Student: Which surface does this 70-residue minibinder cover on its target, an SRPBCC domain-containing protein from Teredinibacter turnerae?

The target sequence is: MSKEIVTQIQIDAPSHQVWQTLTDFHAYQNWNPFMVDVKGAAQLHENVTISVAFKDSQRMQFKTKICEFESAKSLCWTSKFLIGGLFDSVHRFDISSISSNQCLFVNQEAYSGILVGLSWKKIEPGARAGFEAMNRALKYQVESQLFARAS

The starting binder is: NDDNLTPEEKRREHETLAAILALIRELLTAAERAFEASGMSGEDGEAKRKELIDEISNFNVFSDIILDPD

Tutor: A largely hydrophobic patch with lysines at its edge. It includes the target's helical residues Leu115, Leu118, Ser119, Lys122 and Ile123, its strand residues Phe54, Met60, Gln61, Lys63 and Phe87, and Phe81 in a loop. The binder's first helix lies against target Leu118, while its second makes most of the contacts. All structures and outcomes here are computed predictions, with no binding measurements behind them.

Student: Would I66T make the binder better?

Tutor: Probably not; it looks worse. Binder Ile66, in the second helix, rests against target Ser119, Lys122 and Ile123. With the smaller, more polar threonine, the binder cannot be placed reliably, so this sequence may depend on that hydrophobic contact. The parent sequence, meaning the best design so far, is unchanged.

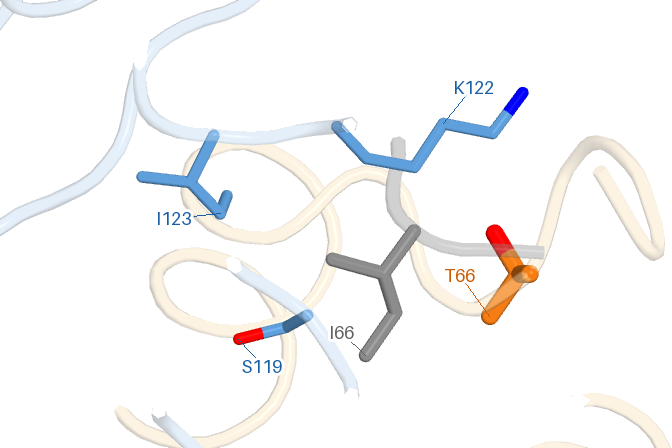
I66T is laid onto the earlier pose beside target Ser119, Lys122 and Ile123, with the old side chain gray, the new one orange and target residues blue. Each close-up shows one of several predicted models, with close polar atoms joined by dashes; some don't hold up in repeat predictions, and the text doesn't count them.

Student: Relative to the parent sequence, is D3E a tighter or a looser binder?

Tutor: Neither; predicted affinity is about the same. Binder Asp3, in the opening loop, only grazes target Lys121, and glutamate finds no lasting partner. Binder Glu13 also loses contact with target Leu118, at no evident cost. Asp3 stays.

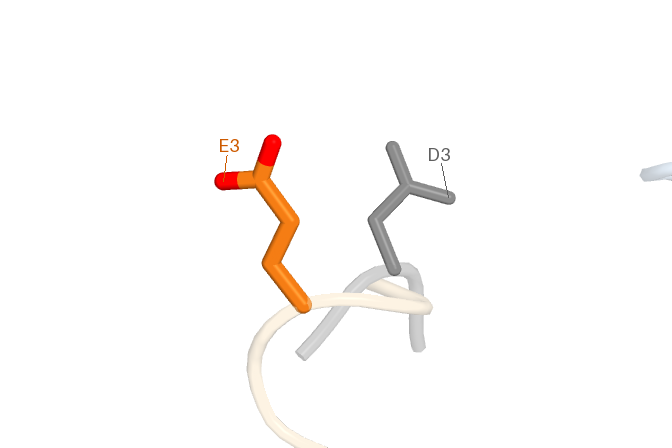
D3E is shown with the old binder laid onto the new pose and no target residue near enough to draw.

Student: Does D54Q weaken or strengthen the association?

Tutor: It is predicted to strengthen it. Binder Asp54, in the second helix, hardly reaches target Gln61, whereas the longer, neutral glutamine settles against it, which may explain the gain. Elsewhere, binder Ile65 picks up target Lys122 and binder Phe62 loses target Met60. D54Q enters the parent sequence.

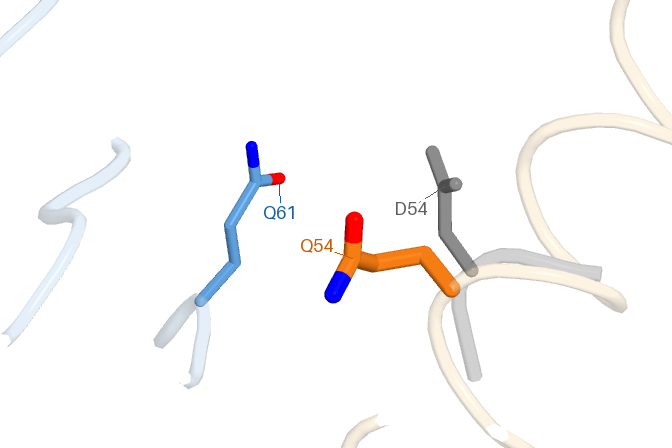
D54Q is shown beside target Gln61.

Student: What happens to binding with E13K?

Tutor: It likely stays put. Glutamate and lysine at this first-helix position both lean on target Leu118, suggesting that the contact uses the side chain's carbon stem more than its charge. The substitution is not kept.

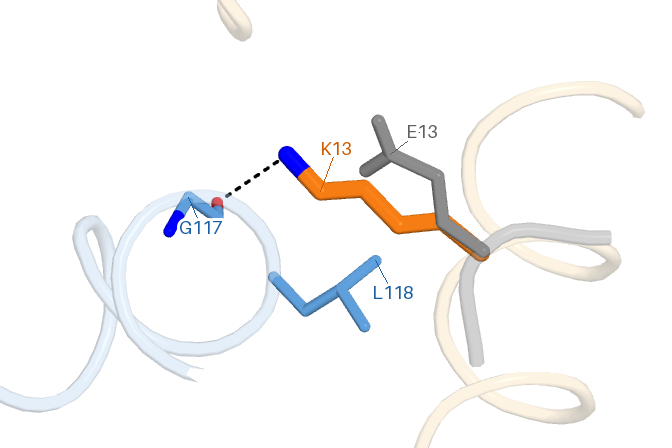
E13K is shown with target Gly117 and Leu118.

Student: Would I20Q/D64R/D68F improve the binder?

Tutor: Probably not; this candidate looks worse. In the parent sequence, binder Ile20 touches target Leu115, binder Asp64 brushes target Gln58, and the backbone of binder Asp68 hydrogen-bonds to target Lys122. The candidate has no dependable bound arrangement and is dropped. Putting polar glutamine against a leucine could be costly, but the three substitutions cannot be separated.

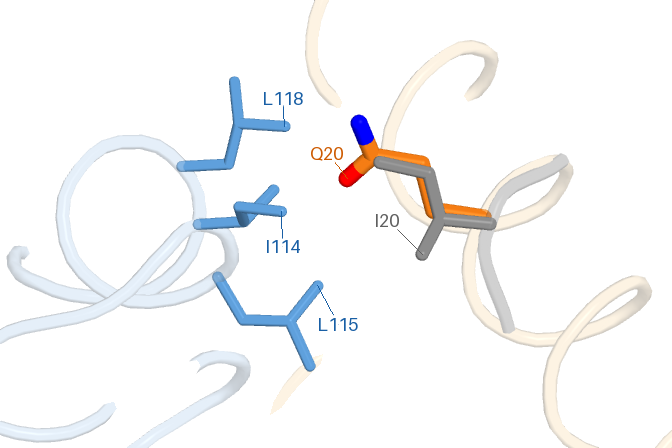
I20Q is shown with target Ile114, Leu115 and Leu118.

Student: With D54Q in place, is the I66T candidate tighter or looser?

Tutor: Much looser, by prediction. Isoleucine's fit against target Ser119, Lys122 and Ile123 again gives way to an uncertain placement. Binder Gln54 apparently cannot make up for the reduced hydrophobic surface, and Ile66 stays.

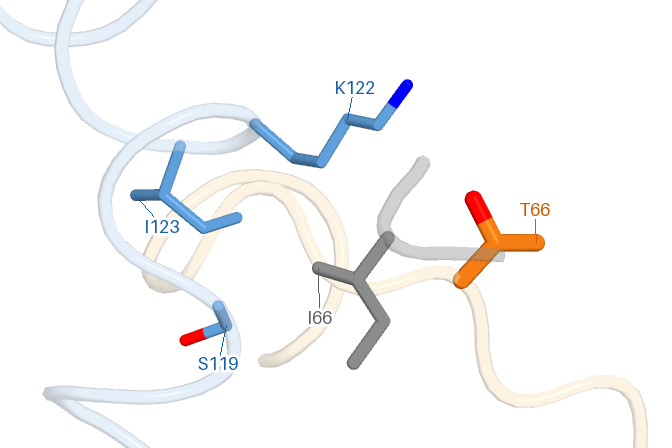
I66T is laid onto the earlier pose beside target Ser119, Lys122 and Ile123.

Student: Does I66S weaken or strengthen the association?

Tutor: It is expected to weaken it greatly. Serine offers even less carbon than threonine to target Ser119, Lys122 and Ile123, and no trustworthy complex emerges. This parent sequence seems to need the larger side chain, and retains it.

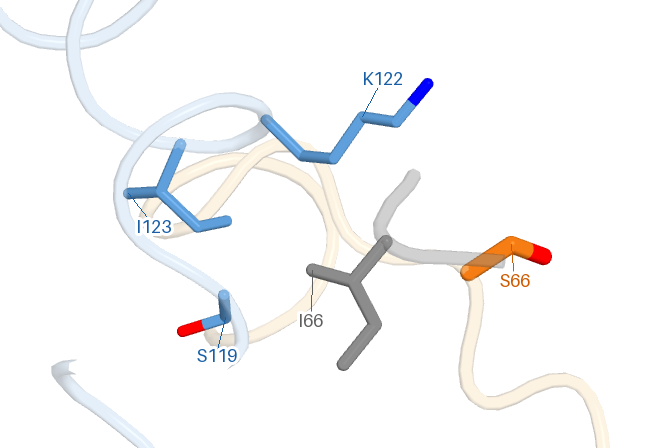
I66S is laid onto the earlier pose beside target Ser119, Lys122 and Ile123.

Student: What does D2E do to binding?

Tutor: It likely changes little. Binder Asp2 lies against target Lys121, while glutamate holds no steady contact, so this loop interaction seems to contribute little. Asp2 remains.

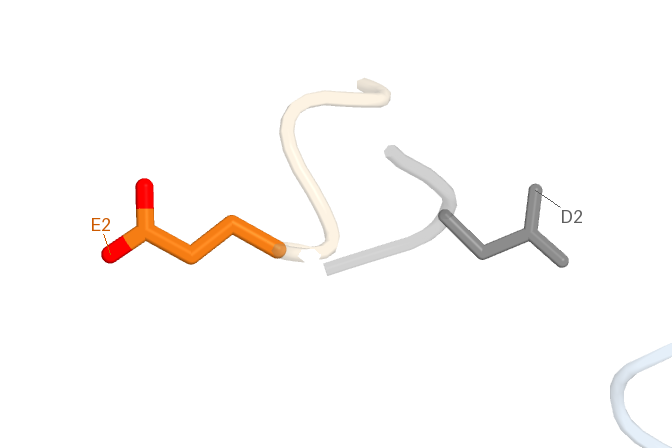
D2E is shown with the old binder laid onto the new pose and no target residue near enough to draw.

Student: Would I65M make a better binder?

Tutor: Probably not; it looks unchanged. Binder Ile65, in the second helix, touches target Phe54 and Lys122. Methionine keeps only Phe54, so covering that aromatic ring with something hydrophobic may be what counts. The parent sequence stands.

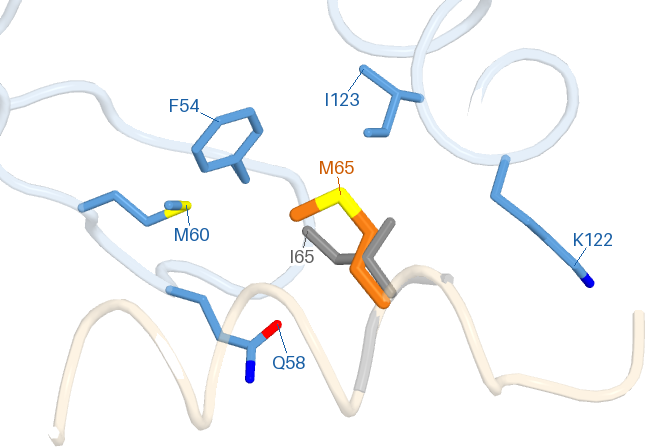
I65M is shown with target Phe54, Gln58, Met60, Lys122 and Ile123.

Student: Is I24Y tighter or looser than the parent sequence?

Tutor: Neither; modelled affinity roughly matches. Binder Ile24, in the first helix, just skims target Leu82, Leu86 and Leu115, while tyrosine sits against target Leu82 and Ile83. Binder Asn58 also gains target Phe81, and binder Phe62 gains target Leu82. Why the added contacts bring no benefit is unclear, and tyrosine is not adopted.

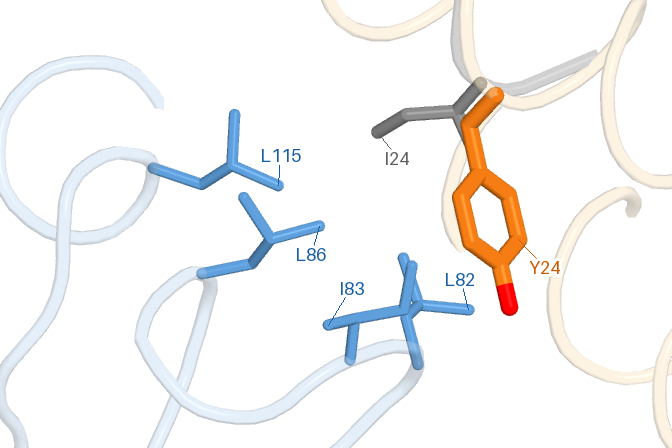
I24Y is shown with target Leu82, Ile83, Leu86 and Leu115.

Student: Does F62I strengthen or weaken the association?

Tutor: It weakens it in the prediction. Binder Phe62 reaches from the second helix into a hydrophobic cluster of target Phe81, Phe87, Leu115 and Ile123. With isoleucine, the binder's position becomes uncertain. A shorter, branched side chain probably cannot span that cluster as a ring does, so Phe62 stays.

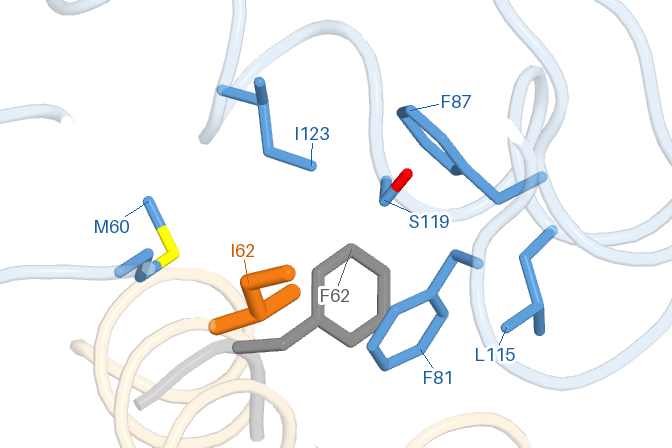
F62I is shown with target Met60, Phe81, Phe87, Leu115, Ser119 and Ile123.

Student: What happens to binding in the D64K candidate?

Tutor: It likely holds level. Binder Asp64 scarcely meets target Gln58, while the longer lysine lies along it. This second-helix position seems to tolerate either charge, and the substitution is left out.

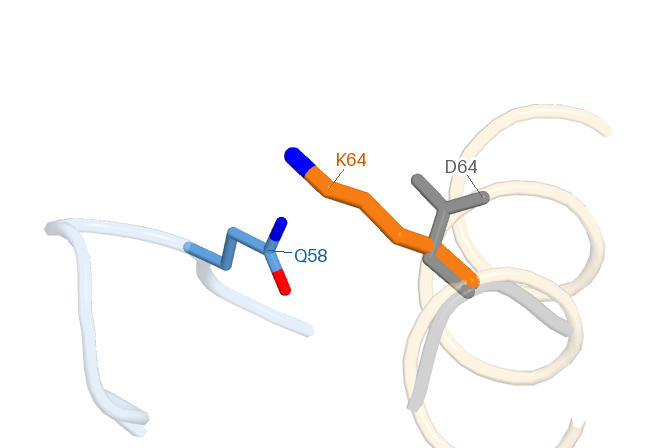
D64K is shown beside target Gln58.

Student: Would N58H make the binder better?

Tutor: Probably not; it looks far worse. Binder Asn58, in the second helix, rests on target Met60 and hydrogen-bonds to the backbone of target Gln61. Histidine yields no reliable placement. A strand's backbone has little freedom to adjust, so the bulkier ring may miss the geometry that the small amide satisfies. Asn58 is retained.

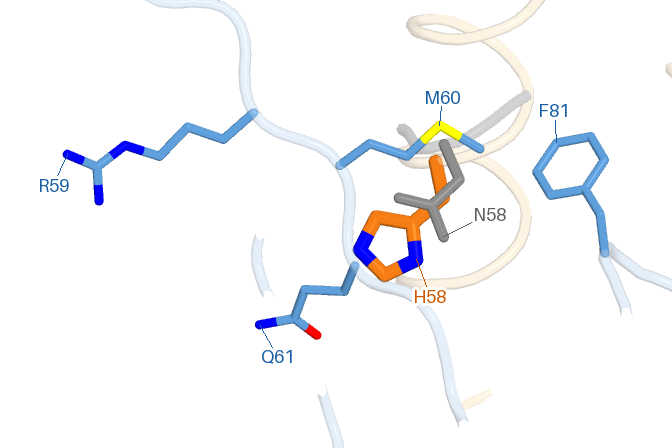
N58H is shown with target Arg59, Met60, Gln61 and Phe81.

Student: Is E13K/I24L/D68A a tighter or a looser binder than the parent sequence?

Tutor: Tighter, as computed, and all three substitutions carry forward. Binder Lys13 keeps glutamate's contact with target Leu118 and adds a hydrogen bond to the backbone of target Gly117. Binder Leu24 settles on target Leu86, which isoleucine only skims. Binder Ala68 preserves the hydrogen bond to target Lys122, which uses the binder's backbone. Binder Leu28 also gains target Leu82, and the backbone of binder Pro69 bonds to target Lys122. E13K alone looks neutral, so the gain presumably needs at least one of the others, but none can be singled out.

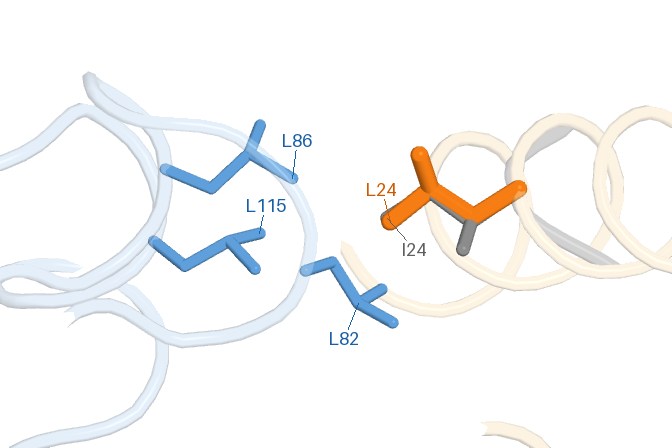
I24L is shown with target Leu82, Leu86 and Leu115.

Student: On this parent sequence, does I65M weaken or strengthen the association?

Tutor: It is predicted to do neither. Methionine keeps target Phe54 and trades target Lys122 for Ile123. Again, either hydrophobic side chain seems to cover the ring adequately, and binder Ile65 stays.

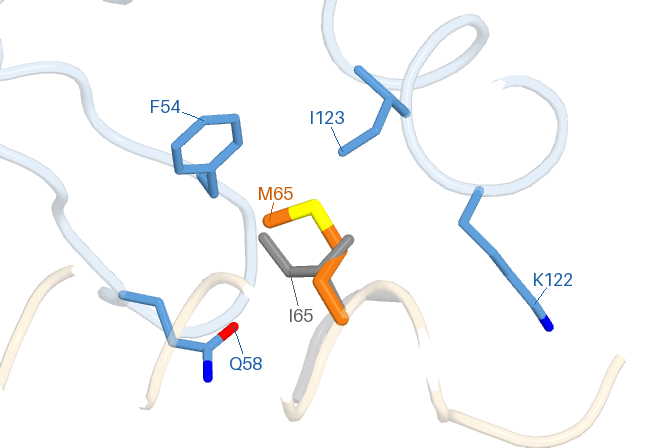
I65M is shown with target Phe54, Gln58, Lys122 and Ile123.

Student: What happens to binding with I56R?

Tutor: It likely goes up, and Arg56 joins the parent sequence. Neither isoleucine nor arginine at this second-helix position has a steady target contact. Binder Leu28 even loses target Leu82, and a salt bridge from binder Glu51 to target Lys63 disappears. The contacts do not explain the gain, though an effect on the binder's own helices is possible.

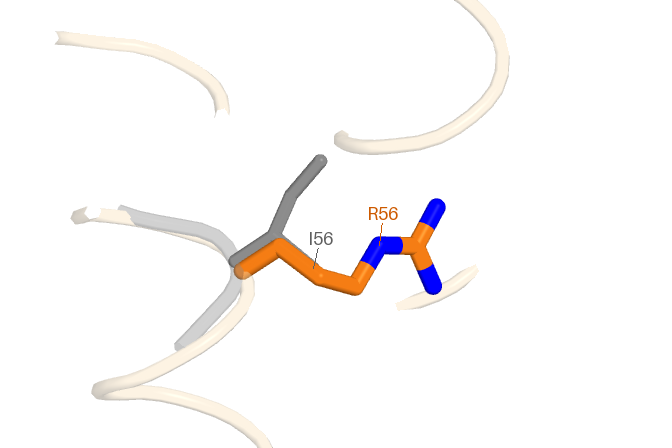
I56R is shown with no target residue near enough to draw.

Student: Would I66T improve the parent sequence as it now stands?

Tutor: Probably, yes, and it is kept. Binder Thr66 meets target Ser119, Lys122 and Ile123, just as isoleucine does. In the first helix, binder Thr16 gains target Leu118 and binder Leu17 gains target Ser119. The same substitution fares badly without E13K/I24L/D68A and I56R. Perhaps those changes steady the complex enough that isoleucine's bulk is no longer needed, and a smaller residue lets the first helix settle closer.

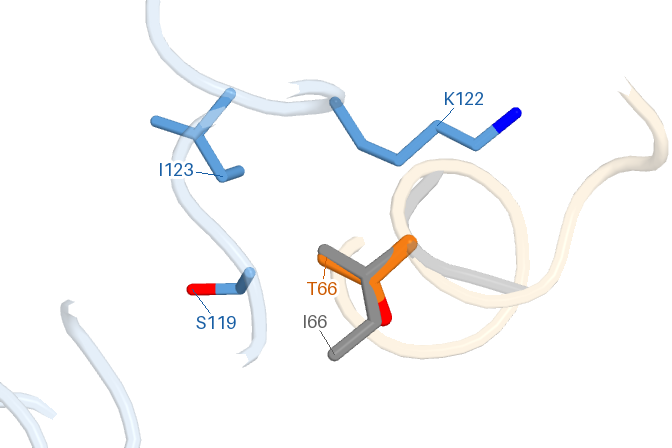
I66T is shown with target Ser119, Lys122 and Ile123.

Student: Does V61I bind more tightly or more loosely than the parent sequence?

Tutor: Neither; expected affinity is about equal. Valine and isoleucine at this second-helix position both contact target Gln58 and Met60, so the extra carbon finds no new partner. Binder Val61 stays.

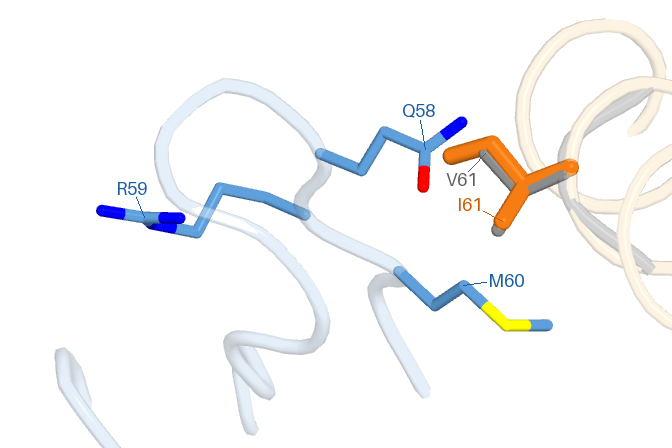
V61I is shown with target Gln58, Arg59 and Met60.

Student: Which design ranks best overall?

Tutor: The one carrying E13K/I24L/D54Q/I56R/I66T/D68A. It is predicted to be far better than the start, with a confidently modelled interface.

Its sequence is: NDDNLTPEEKRRKHETLAAILALLRELLTAAERAFEASGMSGEDGEAKRKELIQERSNFNVFSDITLAPD

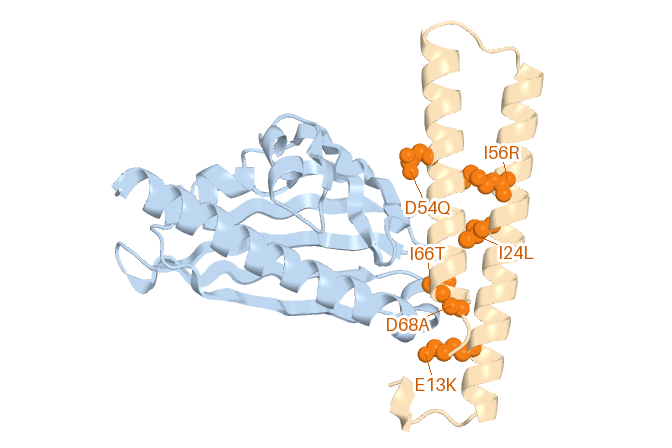
The whole final complex is shown with the target pale blue, the binder pale orange and the side chains that differ from the start as orange spheres.

Student: So what does this target want from a binder?

Tutor: The predictions favor a second helix anchored by aromatic Phe62, among target Phe81, Phe87, Leu115 and Ile123, and by the small amide of Asn58, bonded to the backbone of target Gln61. Around these, they favor glutamine at binder position 54 and accept valine or isoleucine at 61, over target Met60, and isoleucine or methionine at 65, over target Phe54.

In the first helix, hydrophobic Leu17, Ile20 and Leu24 cover target Leu118, Leu115 and Leu86, respectively. The binder's tail holds target Lys122 through backbone hydrogen bonds and a salt bridge from Asp70. Binder Lys13, Leu24 and Ala68 are favored as a set, and Arg56 is favored without any steady target contact.

The predictions argue against histidine at binder position 58, isoleucine at 62, serine at 66 and the I20Q/D64R/D68F combination, and show no benefit from lengthening the opening loop's acidic residues. At position 66 they favor isoleucine in the earlier sequences and threonine once the other substitutions are present, so judge that side chain in the sequence that will carry it.